Interviewer: The target is a transporter from Flavobacteriaceae, possibly just one domain of it: MKRDITDAKDNFENRLKVFQLREQNVITATNNYNGSNERYKLGQITSVKLRQAQLNLLNAKTSKNLAKYNAKLAESQLLQLIGQLLHT

The starting antibody Fv is: VH: QVQLVQSGAEVKKPGASVKLSCKASGYELHSGSIHWVRQAPGQSLEWLGWISTNNDMTQYSQKFQDRVTITRDTSARTSYMELSSLRSGDTAVYFCARIDYIFSHSPRTYWGKGTLVTVSS VL: DIQMTQSPDSLAVSLGERATINCKSSQSLLDLDDDDDELAWYQQKPGQPPKVLIYWENSRSSGVPDRFSASGSGTDFTLTISSLQAADVAVYYCHQTQNGIWTFGQGTKVEIK

Predicted structure:
Amino acid sequence: MKRDITDAKDNFENRLKVFQLREQNVITATNNYNGSNERYKLGQITSVKLRQAQLNLLNAKTSKNLAKYNAKLAESQLLQLIGQLLHT
Amino acid sequence: QVQLVQSGAEVKKPGASVKLSCKASGYELHSGSIHWVRQAPGQSLEWLGWISTNNDMTQYSQKFQDRVTITRDTSARTSYMELSSLRSGDTAVYFCARIDYIFSHSPRTYWGKGTLVTVSS
Amino acid sequence: DIQMTQSPDSLAVSLGERATINCKSSQSLLDLDDDDDELAWYQQKPGQPPKVLIYWENSRSSGVPDRFSASGSGTDFTLTISSLQAADVAVYYCHQTQNGIWTFGQGTKVEIK
Repeated sequence: MKRDITDAKDNFENRLKVFQLREQNVITATNNYNGSNERYKLGQITSVKLRQAQLNLLNAKTSKNLAKYNAKLAESQLLQLIGQLLHT
Repeated sequence: QVQLVQSGAEVKKPGASVKLSCKASGYELHSGSIHWVRQAPGQSLEWLGWISTNNDMTQYSQKFQDRVTITRDTSARTSYMELSSLRSGDTAVYFCARIDYIFSHSPRTYWGKGTLVTVSS
Repeated sequence: DIQMTQSPDSLAVSLGERATINCKSSQSLLDLDDDDDELAWYQQKPGQPPKVLIYWENSRSSGVPDRFSASGSGTDFTLTISSLQAADVAVYYCHQTQNGIWTFGQGTKVEIK
């Protein structure tokens, strides 16, 4: 029981770290997209290059959403084990 | 319940640095983030950055990234914010705020009472 | 960064009447990443830290009266106080948290007329 809670806590903390890293990746991808969009408006890059930056941003956001879901599941598992300890 | 206790008021000269502390007391989960926000007299709230309570990852406001450093001492449950190269425009109340990530329930948000920093000759 | 613009800067409203505060974001807060980029509304009284009133577009924080409500999506958001009371005199801020970055509006001071 106590070891199960420690394992669930470690898993949650790891999943949360991944989610936070994905948030930072989205910020980087957003800045790259915004910079590419400005260059595109100035005629300095093609629409293909701008679309590539847009797709990279989408992929970063999708990875963030998956990491959020995994962290949410890990938190629910931890809270369930803590609730079981308080009732036994 | 978490309570955030912030360090006392400080008076600094231009060009100096200030390091403020924010200590968490009471029950807490070992996950979340600590944000630092300031408010100059009569002005809006201005975000400085955050630090993860799990892994010390940080993110800073673009405006302050060259002057702000946010750290933690995990054993003391304390976050620190250091602002360098102070100028009169940095006179403000500096708040810390803790966000607990409780994805299966409402997020829990806690605010310190703030620390006044005065920058004057 | 996303900029948040509130209107009006100040608002005087008679007791018992409706107060309406608007907030606009410089970019849509709705995108492909499932609405986790939330808008919140804060209340701040003099000498106090901010207090969250509504998080997620319209979920009231515990202990916040029913007279506070919020609506909107995308770039346009509204906080409504349906029947202003003396305790509601404060500065109100909209707040967004996209990807961990916090941005506040400039604030709206609500006063009794």

Designer: All structures and outcomes here are a model's predictions, untested by experiment.

Interviewer: What does L:N99Q do, in the light chain's CDR-L3?

Designer: It is predicted to be harmful. L:N99 rests against target V26 and I27 and hydrogen-bonds to target K64, while the variant has no reliable pose. Glutamine keeps the amide but adds a carbon, so reach may matter here.

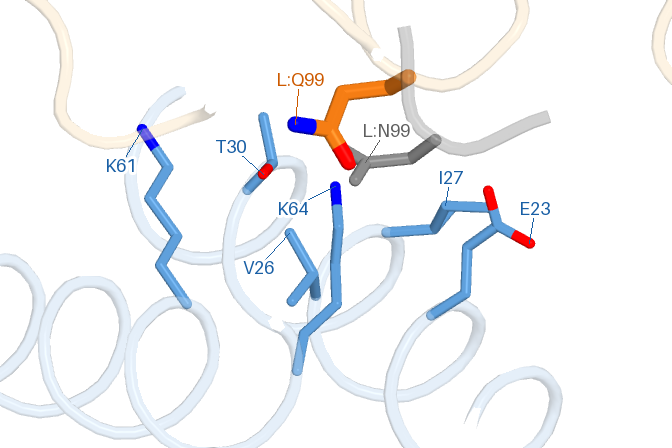
L:N99Q near target V26, I27 and K64, with the old side chain gray, the new one orange and target residues blue. Each close-up shows one of several predicted models, with close polar atoms joined by dashes; a bond that most other predictions lack is treated as absent in the text.

Interviewer: What about H:S31R in the heavy chain's CDR-H1, with L:D31L and L:D34E in CDR-L1?

Designer: That variant is less likely to bind, by the model. Originally H:S31 grazes target F12 and L16, L:D34 grazes K68, and L:D31 forms a salt bridge with K61. Leucine cannot keep that bridge, a plausible cost, but the new contacts are uncertain and no mutation is isolated.

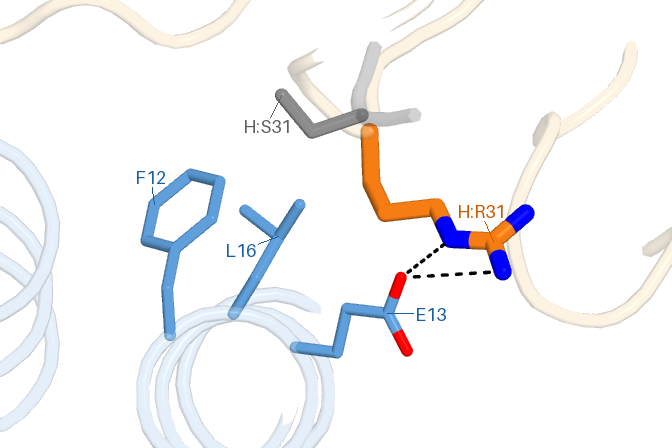
H:S31R with target F12, E13 and L16.

Interviewer: And H:N54H, in CDR-H2?

Designer: The model makes binding less likely. The asparagine lies against target E13. A bulkier, rigid ring may fit poorly there, though the histidine cannot be placed with confidence.

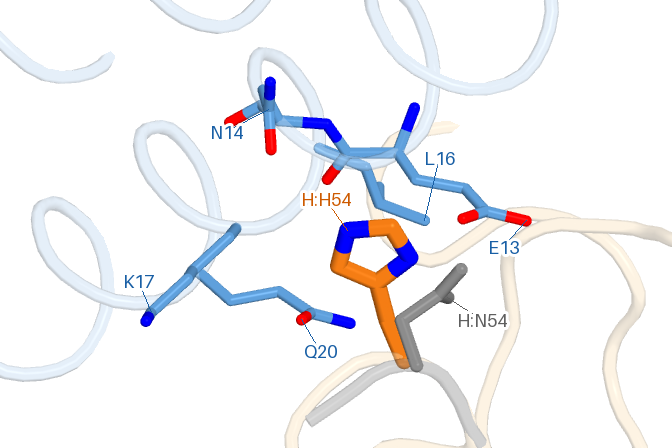
H:N54H laid onto the earlier pose, near target E13, K17 and Q20.

Interviewer: How does L:I101T fare in CDR-L3?

Designer: It is predicted to be harmful. L:I101 makes a hydrophobic contact with target I27. Threonine's placement is unclear, but being smaller and polar, it probably covers that surface less well.

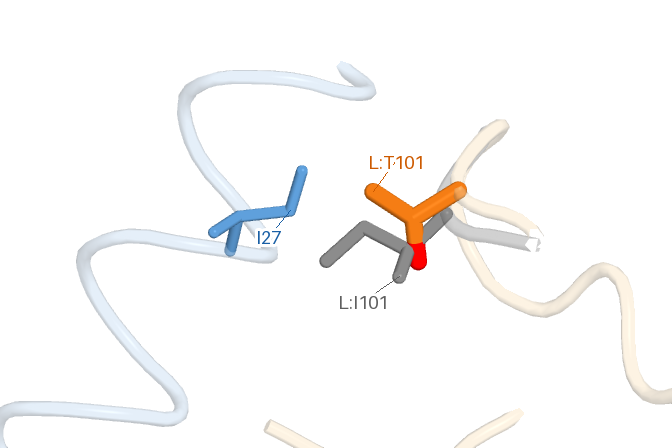
L:I101T beside target I27.

Interviewer: Suppose H:T58D, H:Y101L and L:N99R come together.

Designer: By the model, the combination is less likely to bind. It alters CDR-H2 where the H:T58 backbone hydrogen-bonds to target Q24, removes a CDR-H3 ring from target L16, and puts a positive charge where L:N99 meets target K64. Repulsion from that lysine is conceivable, but no dependable structure sorts out the causes.

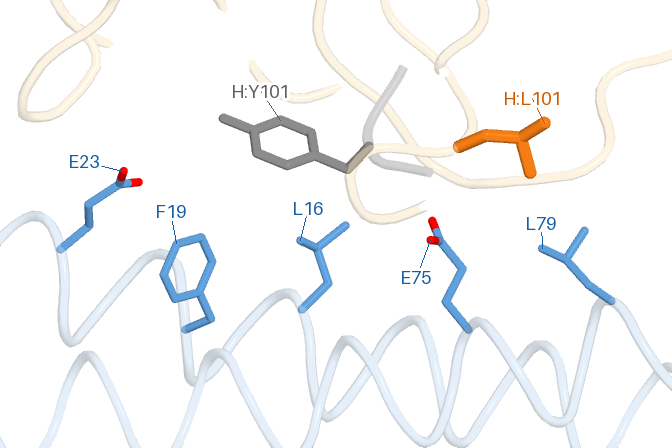
H:Y101L with target L16, F19 and E23.

Interviewer: What happens with H:F103V, in CDR-H3?

Designer: This mutation is predicted to be harmful. The phenylalanine nestles among target F12, L16, F19, K68, A71, K72 and E75, and its backbone hydrogen-bonds to E75. Valine's contacts are unresolved. It is hydrophobic too, but presumably too short to fill that space.

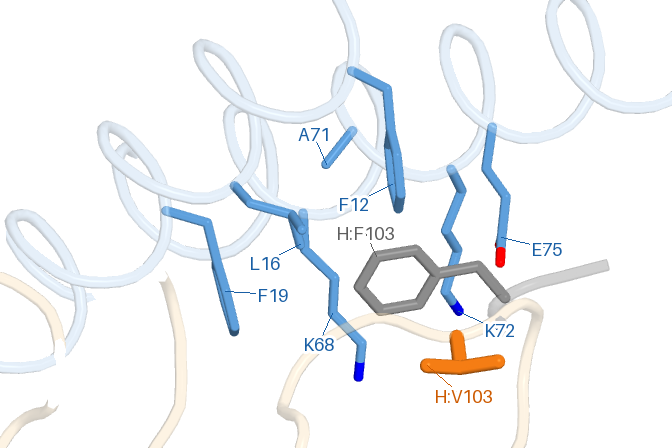
H:F103V among target F12, L16, A71, K72 and E75.

Interviewer: And glutamate there, H:F103E?

Designer: Also less likely to bind, by the model, with no trustworthy pose. Target K68 and K72 might seem to invite an acid, but much of the patch is nonpolar, and burying a charge there is probably costly.

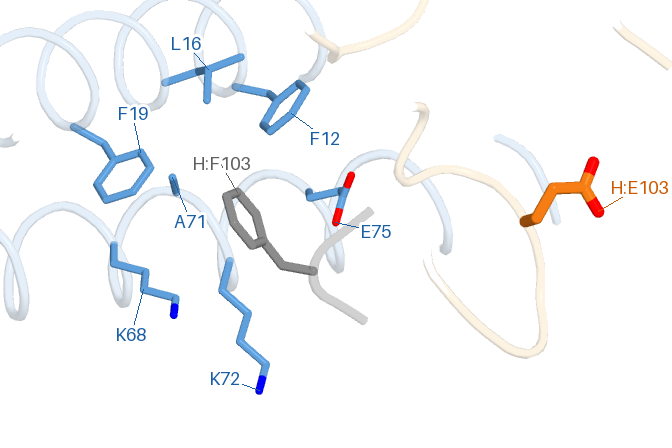
H:F103E laid onto the earlier pose, among target F12, L16, K68 and K72.

Interviewer: What of H:H30R, H:I102P and H:F103Y together?

Designer: They are predicted to be harmful as a set. H:H30, in CDR-H1, only brushes target K9, whereas the backbones of H:I102 and H:F103 hydrogen-bond to target E75. Proline lacks a backbone NH to donate, and tyrosine adds a hydroxyl to a well-enclosed ring. Either could matter, but the variant's geometry is uncertain.

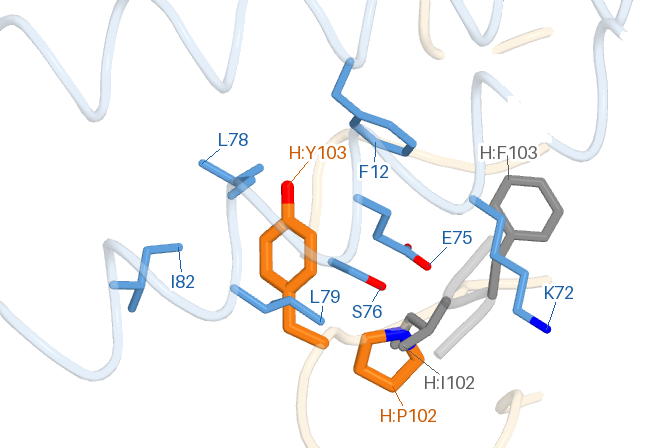
H:F103Y and H:I102P laid onto the earlier pose, near target F12, K72, E75 and L79.

Interviewer: Does L:L32Y change anything in CDR-L1?

Designer: It is predicted to be harmless, with no real gain, so it is not kept. The leucine touches target L58. Tyrosine might offer similar packing, although its position is unsettled.

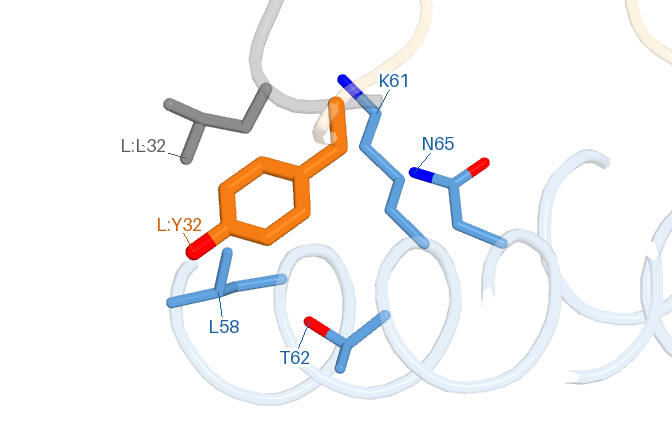
L:L32Y with target L58, K61 and N65.

Interviewer: How about H:G32D, H:S52R and L:L32I?

Designer: That variant is less likely to bind, by the model, so the start remains the running best. H:G32 skims target L16 and Q20, and H:S52 also skims Q20. Larger, charged residues may crowd that spot, while isoleucine could alter the contact with target L58. No reliable pose distinguishes these possibilities.

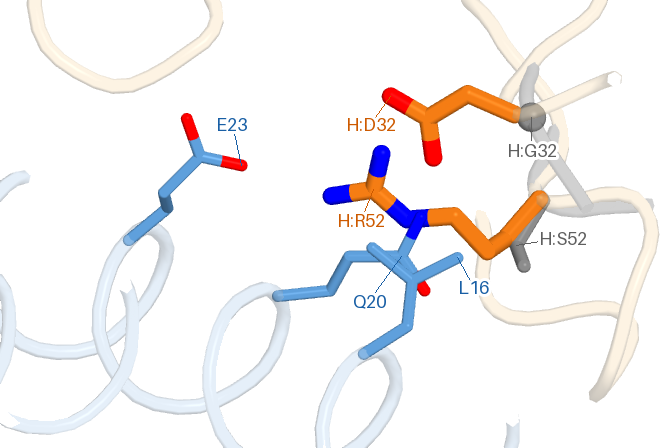
H:S52R and H:G32D laid onto the earlier pose, near target L16, Q20 and E23.

Interviewer: What does H:N54L do in CDR-H2?

Designer: It is predicted to be helpful, and this variant becomes the running best. Where asparagine meets target E13, leucine settles against K17, Q20 and L21, and the pose shifts. H:S31 now presses on target L16, the H:G32 backbone hydrogen-bonds to Q20, and H:S52 hydrogen-bonds to Q24. Leucine probably suits L21 and the carbon stems of K17 and Q20: even polar residues offer nonpolar surface.

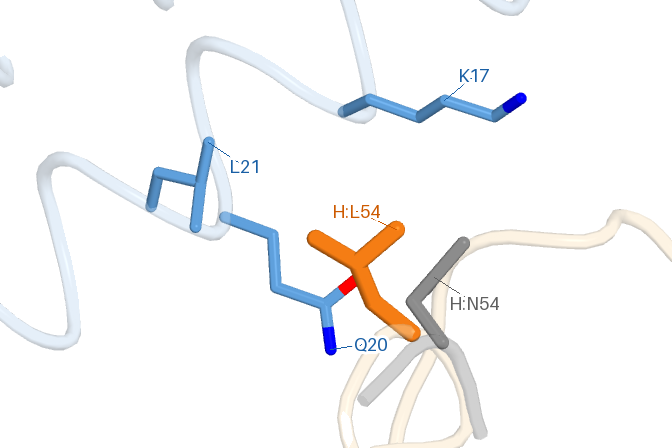
H:N54L with target K17, Q20 and L21, the old binder laid onto the new pose.

Interviewer: On that background, what about H:S52V, H:Y101L and L:N99R?

Designer: The model makes this variant far less likely to bind and cannot place it reliably. In the running best, H:S52 hydrogen-bonds to target Q20 and Q24, H:Y101 contacts F19 and hydrogen-bonds to E23, and L:N99 lies against I27 and T30. Losing the hydroxyls plausibly breaks those bonds, though arginine's bulk could also contribute.

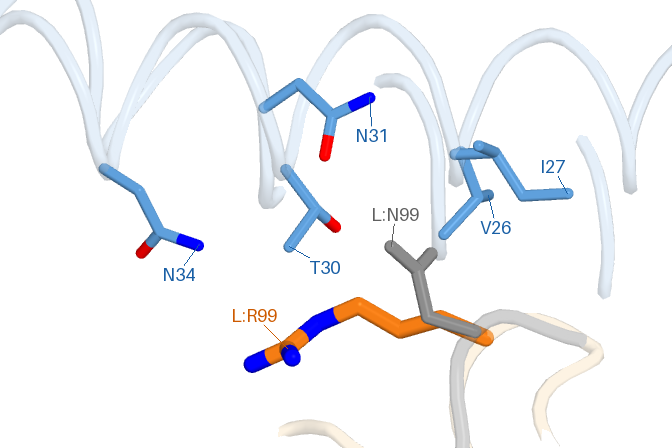
L:N99R laid onto the earlier pose, near target I27, T30 and N31.

Interviewer: And H:S104L, in CDR-H3?

Designer: This variant is more likely to bind, by the model, and takes over as the running best. The backbone hydrogen bond to target E75 survives, and leucine adds packing against F19 and K72, probably covering surface that serine cannot reach. Meanwhile, target L16 gains contact with H:Y101 and loses it with H:S31.

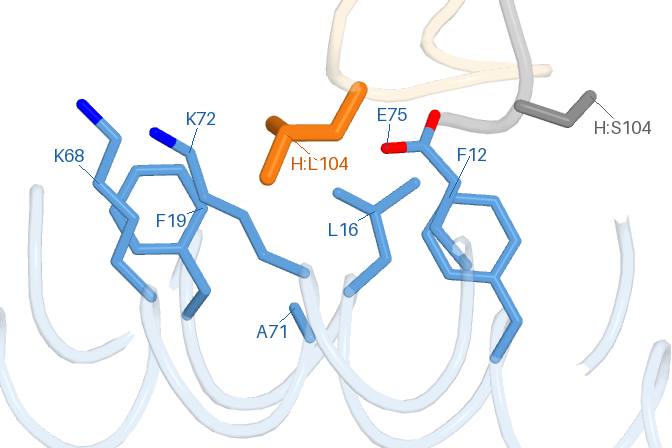
H:S104L with target F19, K72 and E75, the old binder laid onto the new pose.

Interviewer: What happens next door with H:F103P?

Designer: It is predicted to be harmful, so the running best stands. The phenylalanine by now lies against target E75 and L79, while proline sits against F12, A71 and K72. H:W50 gains contact with target I27, but H:Y101 leaves L16, L:D31 loses a salt bridge to K64, and L:D33 loses a backbone hydrogen bond to N65. Those losses may outweigh the new packing.

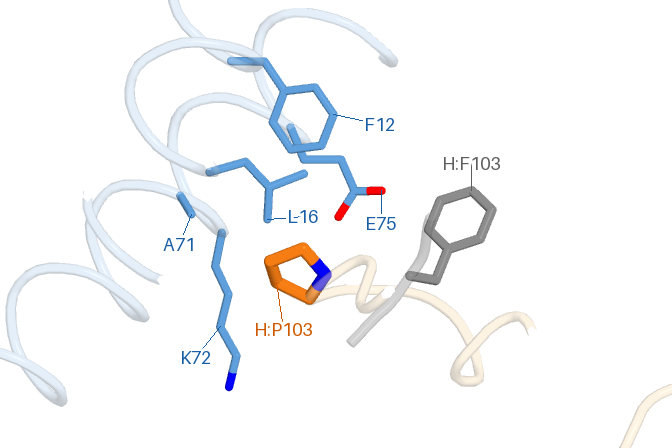
H:F103P with target F12, A71 and K72, the old binder laid onto the new pose.

Interviewer: How does H:L54W fare?

Designer: It is predicted to be very harmful. Leucine fits against target K17, Q20 and L21, whereas tryptophan yields no convincing pose. Taken with histidine's result, this suggests the site favors a moderate aliphatic side chain over a ring.

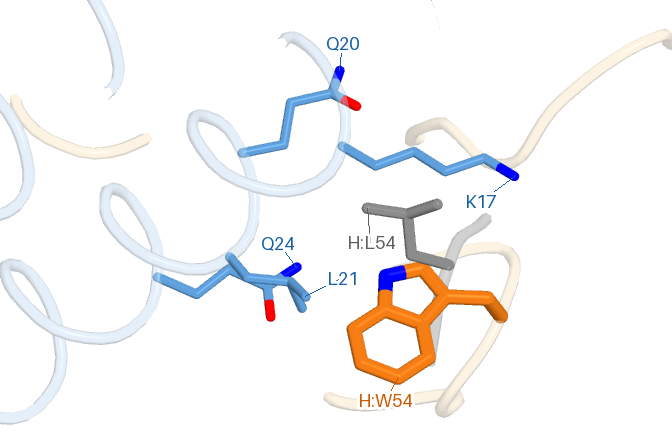
H:L54W laid onto the earlier pose, near target K17, Q20, L21 and Q24.

Interviewer: What about H:H30F, in CDR-H1?

Designer: About as likely to bind as the running best, by the model, and not carried forward. Histidine leans on target K17, while phenylalanine reaches F12, E13 and L16. However, the salt bridges from L:D31 to target K64 and L:D34 to K68 disappear, perhaps cancelling the local gain.

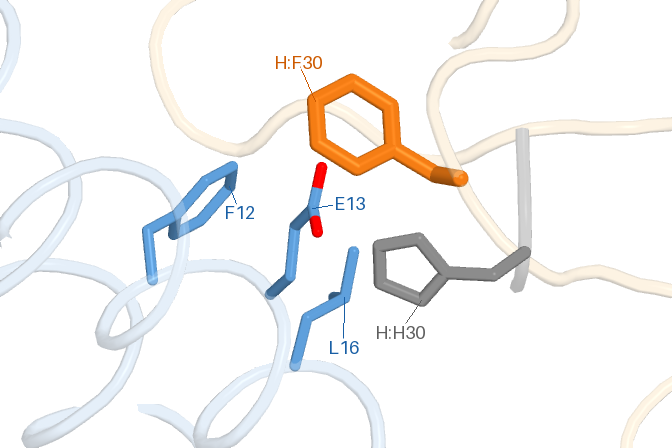
H:H30F with target F12, E13 and L16, the old binder laid onto the new pose.

Interviewer: And H:S33R in CDR-H1, with H:I102F and H:F103P?

Designer: Together they are predicted to be helpful, and all are kept. H:S33 has no stable contact, but arginine forms a salt bridge with target E23. H:I102 merely grazes target F12, whereas phenylalanine packs against F12 and E75. At H:103, contacts with target E75 and L79 give way to proline's with F12, L16, A71 and K72. Target I27 trades H:Q59 for H:W50. Since proline alone is predicted to be harmful, its companions appear to compensate, perhaps through the replacement ring or the salt bridge, but neither is isolated.

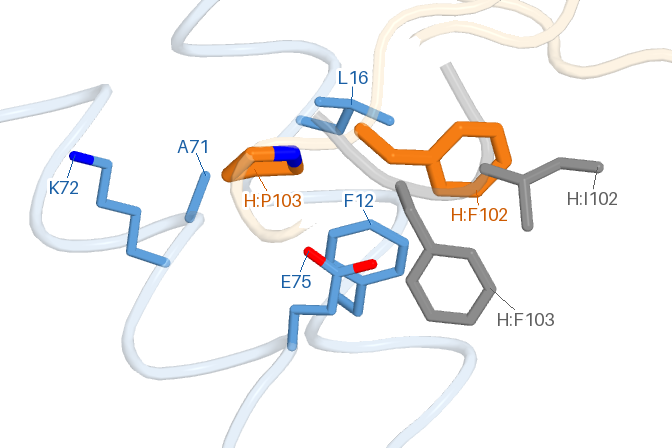
H:F103P and H:I102F with target F12, L16, A71, K72 and E75, the old binder laid onto the new pose.

Interviewer: Which design is best overall?

Designer: The one carrying H:S33R, H:N54L, H:I102F, H:F103P and H:S104L. By the model, it is far more likely to bind than the start, with moderate confidence in its interface. Its sequence is: VH: QVQLVQSGAEVKKPGASVKLSCKASGYELHSGRIHWVRQAPGQSLEWLGWISTLNDMTQYSQKFQDRVTITRDTSARTSYMELSSLRSGDTAVYFCARIDYFPLHSPRTYWGKGTLVTVSS VL: DIQMTQSPDSLAVSLGERATINCKSSQSLLDLDDDDDELAWYQQKPGQPPKVLIYWENSRSSGVPDRFSASGSGTDFTLTISSLQAADVAVYYCHQTQNGIWTFGQGTKVEIK

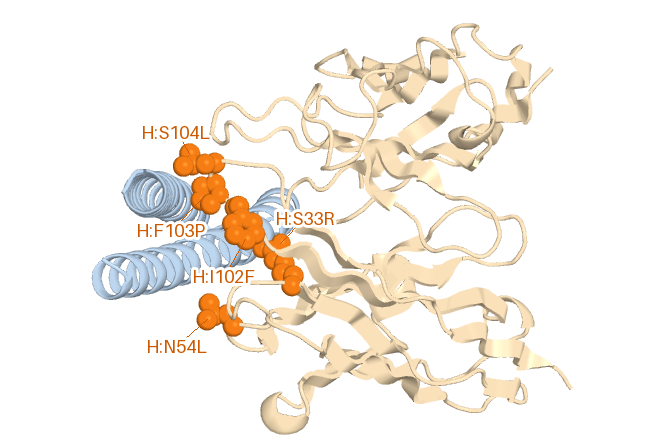
The whole final complex, with the target pale blue, the binder pale orange and side chains that differ from the start as orange spheres.

Interviewer: So what does this target want from a binder?

Designer: The predictions favor nonpolar cover on its helices, bordered by polar partners. H:L54 suits target K17, Q20 and L21. H:F102, H:P103 and H:L104 together cover the patch around target F12, L16, A71 and K72, with a backbone hydrogen bond to E75. Small H:G32 and H:S52 hydrogen-bond to target Q20, the serine also to Q24. Charges pair up, with H:R33 facing target E23 and the aspartates L:D33, L:D34 and L:D36 facing the group of K61, K64 and K68. In CDR-L3, L:N99 is favored over glutamine and L:I101 over threonine.

The predictions disfavor histidine or tryptophan at H:54, and swapping H:F103 for valine, glutamate or proline on its own. More tentatively, since the evidence comes from combined mutations, they argue against crowding H:G32 and H:S52 or removing an acid that faces the target's lysines.